# A nanobody interface on a DUF1934 family protein

The surface covered by the binder was made up of several strands and two short loops of the target, a DUF1934 family protein from Carnobacteriaceae, and it mixed hydrophobic, polar and acidic side chains. The binder was a nanobody (VHH) of 113 residues. All structures and outcomes described here were predicted computationally, and none was verified by experiment.

Target sequence: MRKVKINFISTIKQENVLKVKKEYIGHLIEKNHCYYLRYKDAEYGKVTVKYDKVTHTITCLWENHHVKRMVFSMEYVTEMLYQLPQSHLLLDVHTMMLNVDIFEDLLKKIVFAYQLKEKDDIFGEYTIQYDIRPC

Starting nanobody: QVQLQESGGGLVQAGGSLRLSCAASGNPYVFKLMGWYRQAPGKEREFVAAITSGGRIDYADSVKGRFTISRDNAKNTVYLQMNSLKPEDTAVYYCASLLQGYWGQGTQVTVSS

The two are predicted to dock like this:
């Protein structure tokens, strides 16, 4: 377990690009070919970002969000469950890009881009970037 | 720049009706999953209704059968038709773009007995 400083950038890809930039103090854990990045967000609570080196996938978990879990894979379309009180919405997650920078066994950077879709109806386009450094 | 503008709030007697409107602008995805929430004094914000661009609808149990959410895609506007209003429906009503995380400023609805 290592204490890290995390720079988070979320970009909504549209006619006018919206960027959300946040900074966190969190922890990086390497276990069984996976990296786990863990931090606390003021709105979403505990957040876990898992990178699996074997499958080349990112899994995100949020404590306090309508979406509890997302999986990003260049190999497969995955599903996102958006929870509503009386129902739910299932959207397809199409991962368009997934790049991970590991230097001397330290996770340094994660960048991925995706579309949320229902059939051919695009609900959103996003790029997520994590820059991670020891502190 | 995303904007969500609510209108149509006001004072109404119990058993009456109001229609709320929310005009959305800023980007093409803001209108894909729209919802209404409300917050009464001293209470947490609670879900009222949601509608997708494909026409899927969800309601809170407390409003089902009395409230109707609808959308006008040409005007980028969602509506909340509120019928058979009760004093318990008194709250500030907020429009939201749920997948994008945007909220309007809210409109007051007051239902008197």
């Amino acid at each position: 377990m290592r204490k890290v400083k995390i720079n988070f950038i979320s970009t909504i890809k549209q006619e006018n690009v919206l960027k959300v930039k946040k900074e966190y103090i969190g922890h990086l854990i390497e276990k069984n070919h996976c990296y786990y990045l863990r931090y606390k967000d003021a709105e979403y609570g505990k957040v876990t970002v898992k990178y699996d080196k074997v499958t080349h996938t990112i899994t995100c978990l949020w404590e306090n969000h309508h979406v509890k879990r997302m999986v990003f894979s260049m190999e497969y379309v995955t599903e996102m469950l958006y929870q509503l009180p009386q129902s739910h919405l299932l959207l397809d997650v199409h991962t368009m890009m997934l790049n991970v920078d590991i230097f001397e066994d330290l996770l340094k950077k994660i960048v991925f881009a995706y579309q949320l879709k229902e059939k051919d109806d695009i609900f959103g386009e996003y790029t997520i970037q994590y820059d991670i450094r020891p502190c | 720049q995303v904007q969500l503008q609510e209108s149509g709030g006001g004072l109404v007697q119990a058993g009456g009706s109001l229609r709320l409107s929310c005009a959305a602008s800023g980007n093409p995805y803001v209108f894909k999953l729209m919802g209404w929430y409300r917050q009464a004094p001293g209470k947490e914000r609670e879900f009222v209704a949601a509608i997708t661009s494909g026409g899927r609808i969800d309601y809170a149990d407390s409003v089902k059968g009395r409230f109707t959410i609808s959308r006008d895609n040409a005007k980028n506007t969602v509506y909340l038709q509120m019928n058979s209003l009760k004093p318990e429906d008194t709250a500030v009503y907020y429009c939201a773009s749920l997948l994008q995380g945007y909220w309007g400023q809210g409109t007051q609805v007051t239902v008197s007995s």

Residues are numbered sequentially along each chain, without an antibody numbering scheme. In each round, a script applied changes to the best design up to that point, called the parent.

## Contacts from the three CDR loops

The first round combined N27->G in CDR1 with L98->M in CDR3. N27 had rested against target Q14, while L98 had packed on target Y82 and hydrogen bonded to it through the backbone. Predicted binding by this variant surpassed that of the starting design, and it became the parent. M98 lay against target H66 and Y82, and the backbone of binder G26 gained a hydrogen bond to that of target E15. Glycine may have freed the loop, or flexible methionine may have fitted better, but the two effects could not be separated.

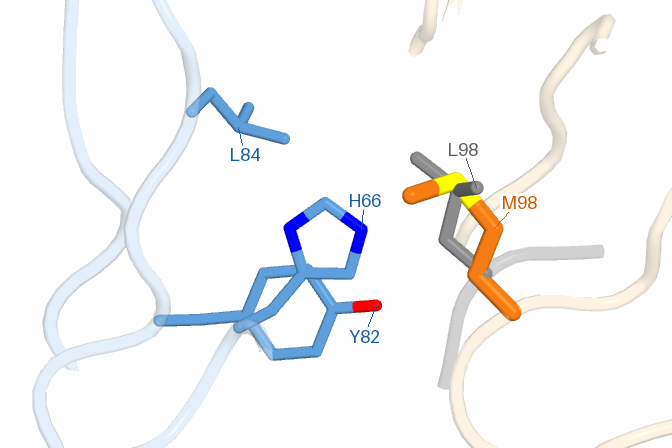
L98->M beside target H66, Y82 and L84, with the old side chain in gray, the new one in orange and target residues in blue. Each close-up shows one of several predicted models, with close polar atoms joined by dashes; some don't hold up in repeat predictions, and the text doesn't count them.

Next came L33->S in CDR1 and Y102->E in CDR3, replacing residues that had touched target Y82 and L18, respectively. With these changes, the binder was predicted to grip the target far worse, and it could not be placed reliably. Both exchanged a hydrophobic contact for a polar group, a plausible cost at either site.

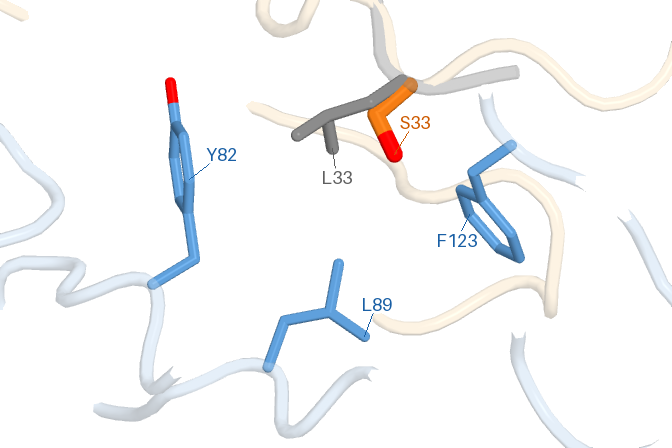
L33->S with target Y82, L89 and F123, the variant overlaid on the parent's pose.

D58->Q altered a CDR2 aspartate that had contacted target L84 and Q86 and hydrogen bonded to the Q86 backbone. The computed affinity exceeded that of the parent, and the change was carried forward. Q58 lay across target L84 and L89 and hydrogen bonded to S87. A longer, uncharged side chain probably suited these leucines better while still offering a polar tip.

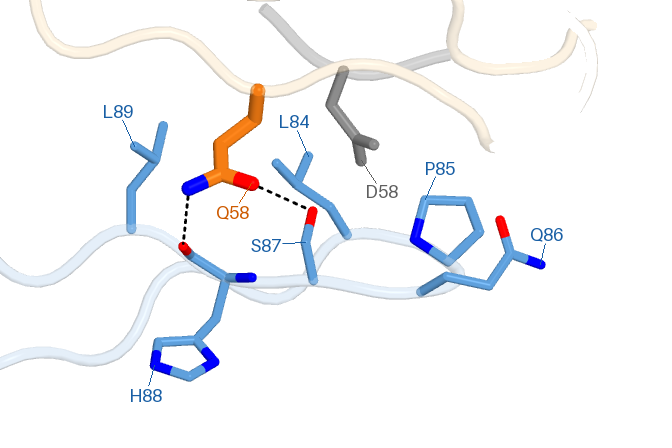
D58->Q beside target residues L84 through L89.

K32->I in CDR1 was paired with L99->I in CDR3. K32 had formed a salt bridge with target D121, hydrogen bonded to the I122 backbone and packed against I122 and F123. L99 had nestled among target Y82, L91, L116 and F123. The result was a far looser binder in the prediction, with no dependable binding mode. Losing the charge, or moving the branch point of a snugly packed leucine, could each have been responsible.

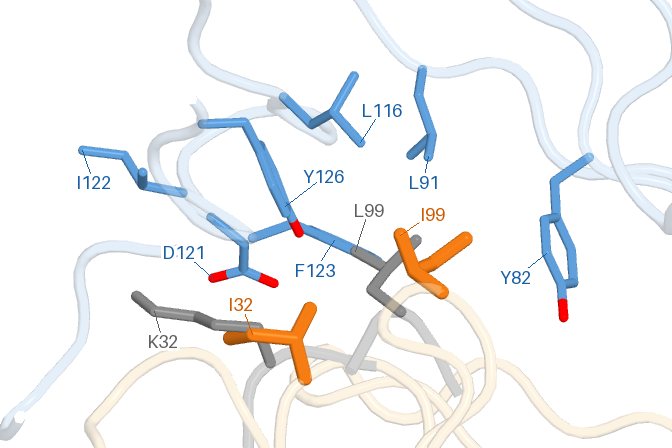
K32->I and L99->I with target Y82, L91, L116, D121, I122, F123 and Y126.

## Position 58 and the target's 84–89 segment

Y29->L in CDR1 was tested with Q58->S. Y29 had spanned target K13 and I122 through E125, hydrogen bonding to E125, while Q58 had contacted target L84, S87 and L89. Modelled binding trailed that of the parent by a wide margin. L29 no longer reached K13 or E125, and S58 retained only L84. Each smaller residue gave up both packing and a hydrogen bond, so either may have mattered.

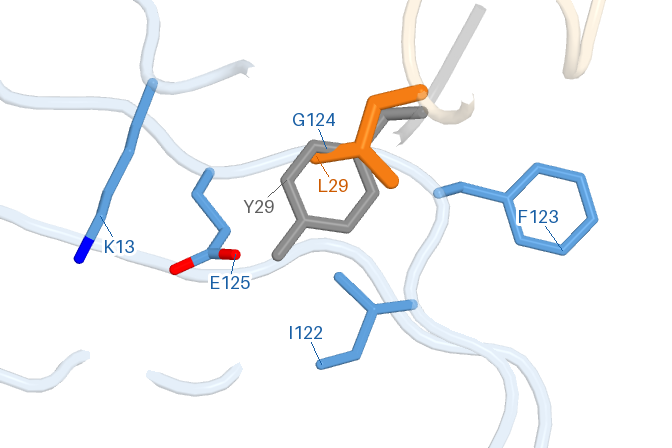
Y29->L with target K13 and I122 through E125.

Another round joined R56->S to Q58->D, which restored the original aspartate in place of the glutamine lying on the target leucines. R56, also in CDR2, had formed a salt bridge with target E118 and a hydrogen bond to the L90 backbone. With this pair, the expected grip was much weaker. S56 made no lasting contact, and D58 hydrogen bonded to target Q86 and S87 but left L89. Those bonds apparently could not make up for the losses.

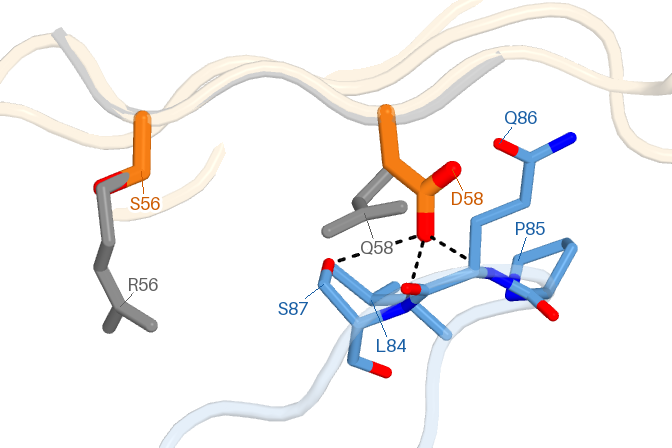
Q58->D and R56->S with target L84 through S87, the parent overlaid on the new pose.

Q58->D was then combined with I57->T, exchanging the same glutamine along with a CDR2 neighbor that had no stable target contact. The predicted affinity fell below that of the parent. T57 only grazed target S87, and D58 again favored Q86 over L89. This agreed with the earlier preference for glutamine, although an effect of threonine could not be excluded.

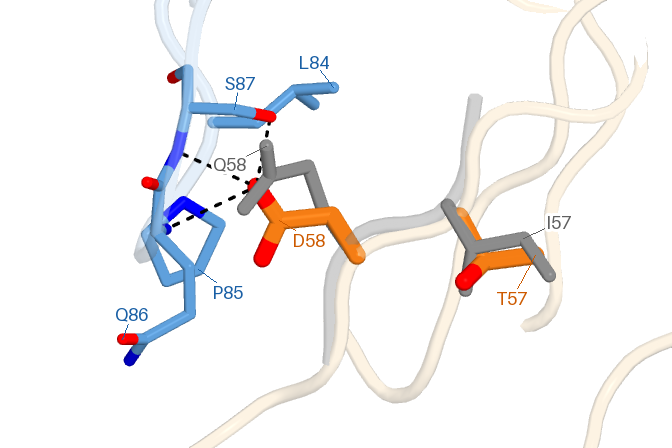
Q58->D and I57->T with target L84 through S87, the parent overlaid on the new pose.

## Around target D121, F123 and Y82

K32->L was evaluated alone, replacing the lysine that engaged target D121, I122 and F123. It gave a far looser binder by prediction, and no trustworthy placement emerged. Leucine could supply hydrophobic surface but neither a salt bridge nor a side-chain hydrogen bond, which suggested that the lysine's charged tip was important.

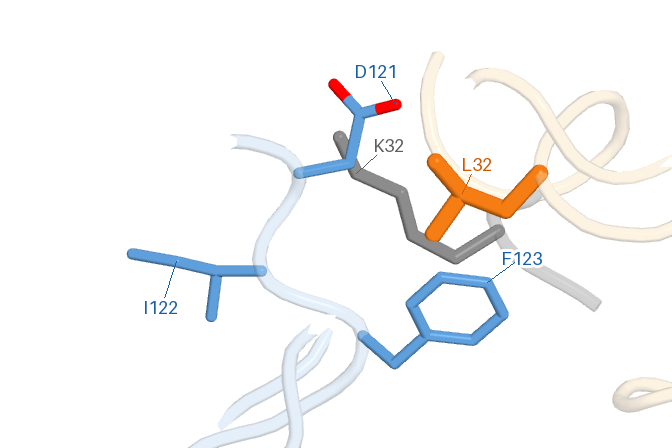
K32->L with target D121, I122 and F123.

M98->W enlarged the CDR3 residue lying against target Y82. Computed binding fell far short of the parent's, and the position of the nanobody became uncertain. As both leucine and methionine had been accommodated here, the rigid indole ring was probably too bulky.

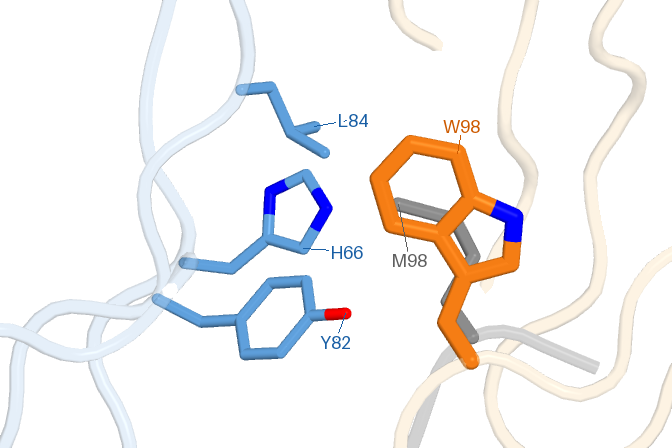
M98->W with target H66, Y82 and L84.

K32->V and S53->R altered two partners of target D121, the salt-bridging lysine and a hydrogen-bonding serine in CDR2. With both, the binder was expected to hold the target far less well. V32 touched only target F123, while R53 took over the salt bridge to D121 and the hydrogen bond to the I122 backbone. A positive charge supplied from CDR2 thus seemed unable to stand in for K32, though arginine may have carried its own cost.

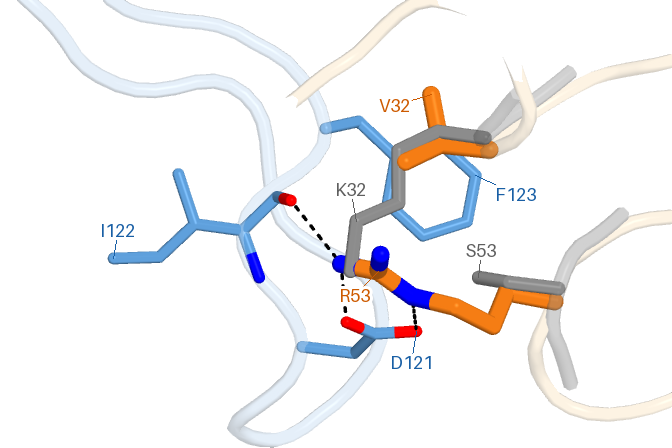
K32->V and S53->R with target D121, I122 and F123.

## CDR2 and target E118

R56->N and I57->H replaced the arginine that had bridged to target E118 and the isoleucine that had no regular partner. The modelled affinity exceeded that of the parent, and both changes were retained. N56 hydrogen bonded to E118, binder T52 now packed against that glutamate, and H57 remained out of steady contact. The salt bridge was therefore dispensable. Asparagine may have let the loop settle closer while still reaching E118, as serine had not, but histidine could have contributed indirectly.

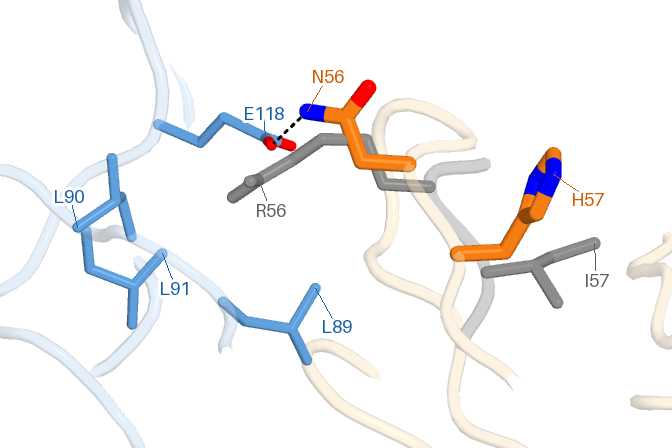
R56->N and I57->H with target L89, L90, L91 and E118.

G26->D in CDR1 accompanied A50->P in CDR2, at positions that had only brushed target E15 and L89, respectively. This variant was predicted to be a looser binder than the parent. D26 found no stable partner, and although P50 packed on L89, binder Q58 lost both that leucine and a hydrogen bond to the target H88 backbone. Proline may have displaced the glutamine, or aspartate may have been unwelcome near acidic E15.

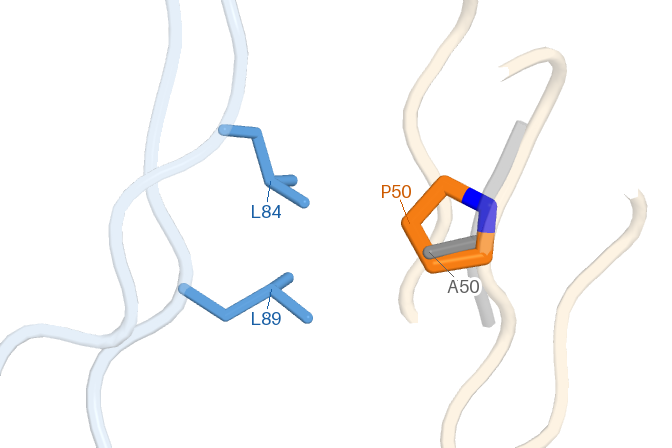
A50->P with target L84 and L89.

S53->P replaced the serine that hydrogen bonded to target D121. Predicted binding by this variant lagged far behind that of the parent. P53 touched target D121 and F123, but proline has no hydrogen bond donor to offer a carboxylate, and its ring may also have strained the turn.

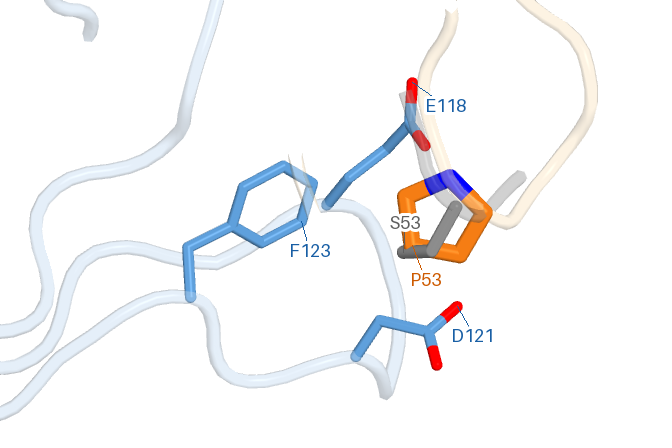
S53->P with target E118, D121 and F123.

## The hydrophobic patch and its margins

Q100->Y changed a CDR3 residue in light contact with target Q14, F123 and Y126. With tyrosine, the computed grip was about the same, and the parent was kept. Y100 packed on target I12 and hydrogen bonded to the F123 backbone, but binder K32 lost its hydrogen bond to target I122 and binder L99 left target L116. Gains and losses may have cancelled.

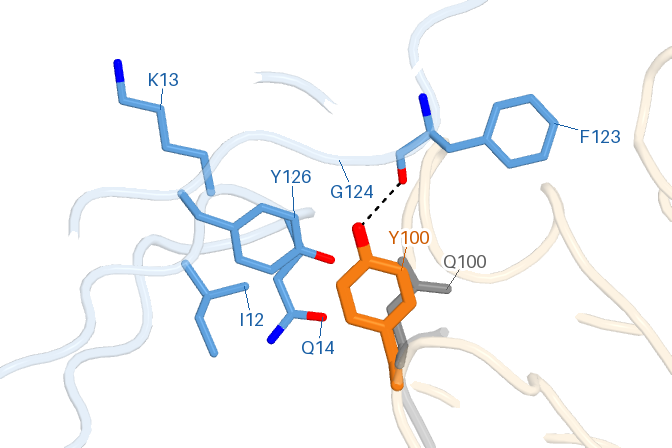
Q100->Y with target I12, K13, Q14, F123, G124 and Y126.

L33->A was combined with Y102->N. L33 had sat among target Y82, L89 and F123, and Y102 had hydrogen bonded to target Q14. The expected affinity was far below the parent's. The nanobody shifted on the target, with A33 scarcely reaching L89 and N102 lacking a steady partner. Shrinking L33 plausibly left a hydrophobic gap, but as in the earlier pairing of these positions, the tyrosine was lost too.

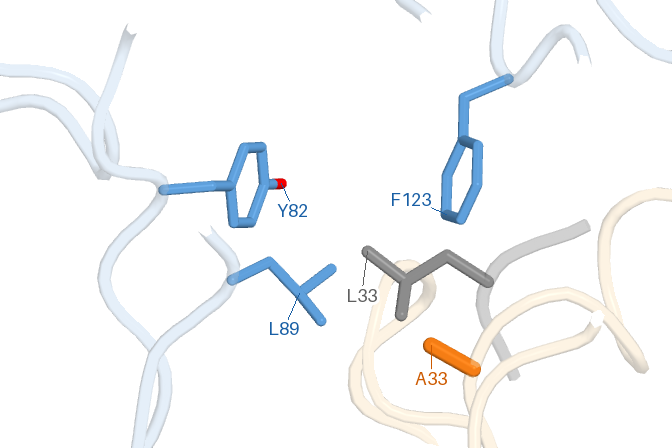
L33->A with target Y82, L89 and F123.

G27->R and Y29->I both fell in CDR1, where the glycine had skimmed target E15 and the tyrosine had covered target K13 and I122 through E125. The prediction was of a much looser binder with no well-defined orientation. Like leucine, isoleucine lacked the ring and hydroxyl of tyrosine, though arginine could also have disturbed the loop.

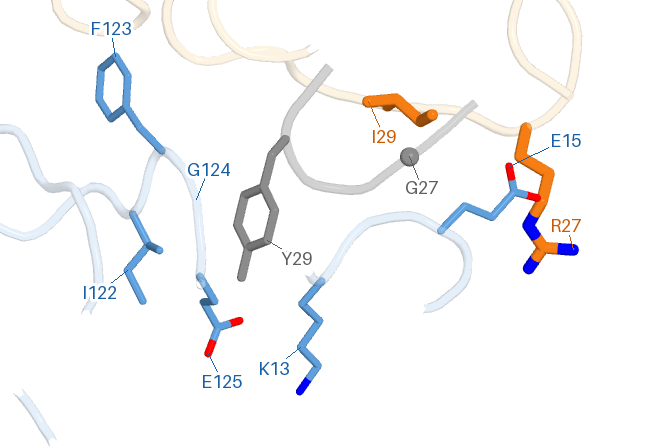
G27->R and Y29->I with target K13, E15 and I122 through E125, the variant overlaid on the parent's pose.

G54->A and Q58->L both lay in CDR2. The G54 backbone had hydrogen bonded to target E118, while Q58 had packed on target L84, S87 and L89 and hydrogen bonded to S87 and the H88 backbone. Modelled binding trailed the parent's greatly. A54 lost the bond to E118, and L58 kept only L89. The turn may have required glycine, and hydrophobicity alone probably could not replace the glutamine's polar contacts.

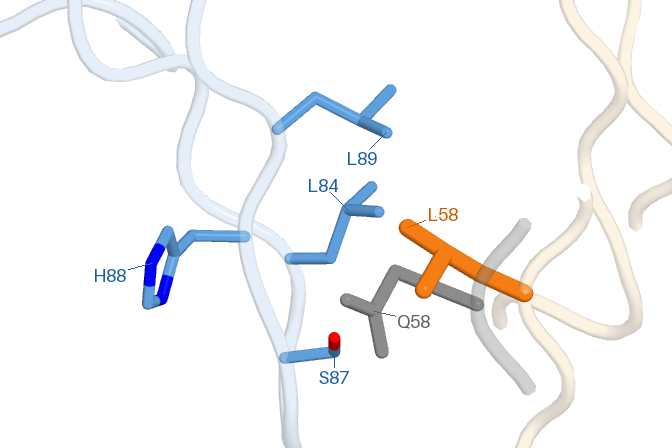
Q58->L with target L84, S87, H88 and L89.

Y59->F removed the hydroxyl from a CDR2 residue that had only marginal contact with target S87. With this change, the binder was predicted to grip about as well, and the parent stood. F59 made the same faint contact, suggesting that the hydroxyl contributed little.

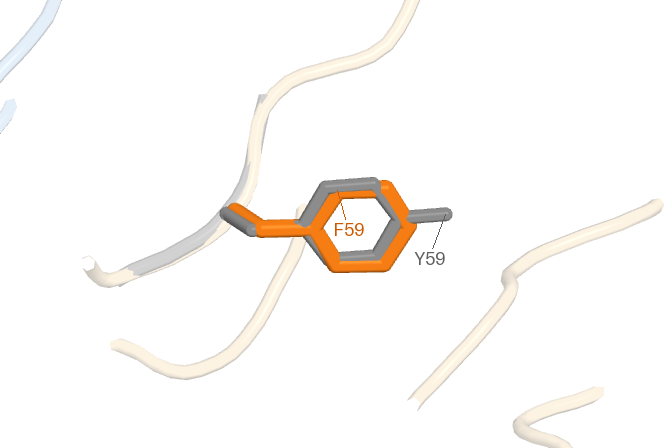
Y59->F, with no target residue near enough to be drawn.

## What the predictions favored on this surface

The best design carried N27->G, R56->N, I57->H, D58->Q and L98->M. It was predicted to bind far better than the starting nanobody, through a confidently modelled interface.

Its sequence: QVQLQESGGGLVQAGGSLRLSCAASGGPYVFKLMGWYRQAPGKEREFVAAITSGGNHQYADSVKGRFTISRDNAKNTVYLQMNSLKPEDTAVYYCASMLQGYWGQGTQVTVSS

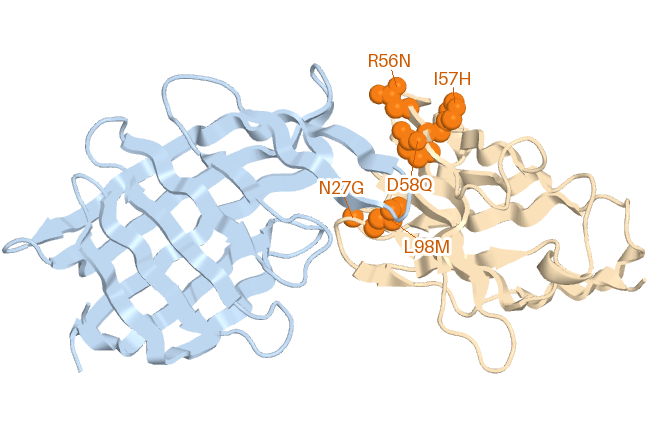
The whole final complex, with the target in pale blue, the binder in pale orange and side chains differing from the start as orange spheres.

The predictions favored medium-sized hydrophobic side chains, binder L33, M98 and L99, over the patch formed by target Y82, L89, L91, L116 and F123. At the acidic edge, they favored lysine at binder position 32 and serine at 53 for target D121, with G54 and N56 meeting target E118. Binder position 58 was best served by glutamine, which could both cover target L84 and L89 and hydrogen bond to S87. Binder Y29 provided a ring along the target's 122–125 strand and a hydrogen bond to E125. Binder positions 59 and 100 tolerated the aromatic replacements tried.

The clearest things to avoid, each tested alone, were leucine in place of K32, tryptophan at 98, proline at 53 and aspartate at 58. Evidence from paired changes also argued, less directly, against shrinking L33 or Y102, making Y29 aliphatic, or replacing G54 or L99. Overall, the predictions favored a close hydrophobic fit bordered by well-placed hydrogen bond donors and a lysine facing target D121.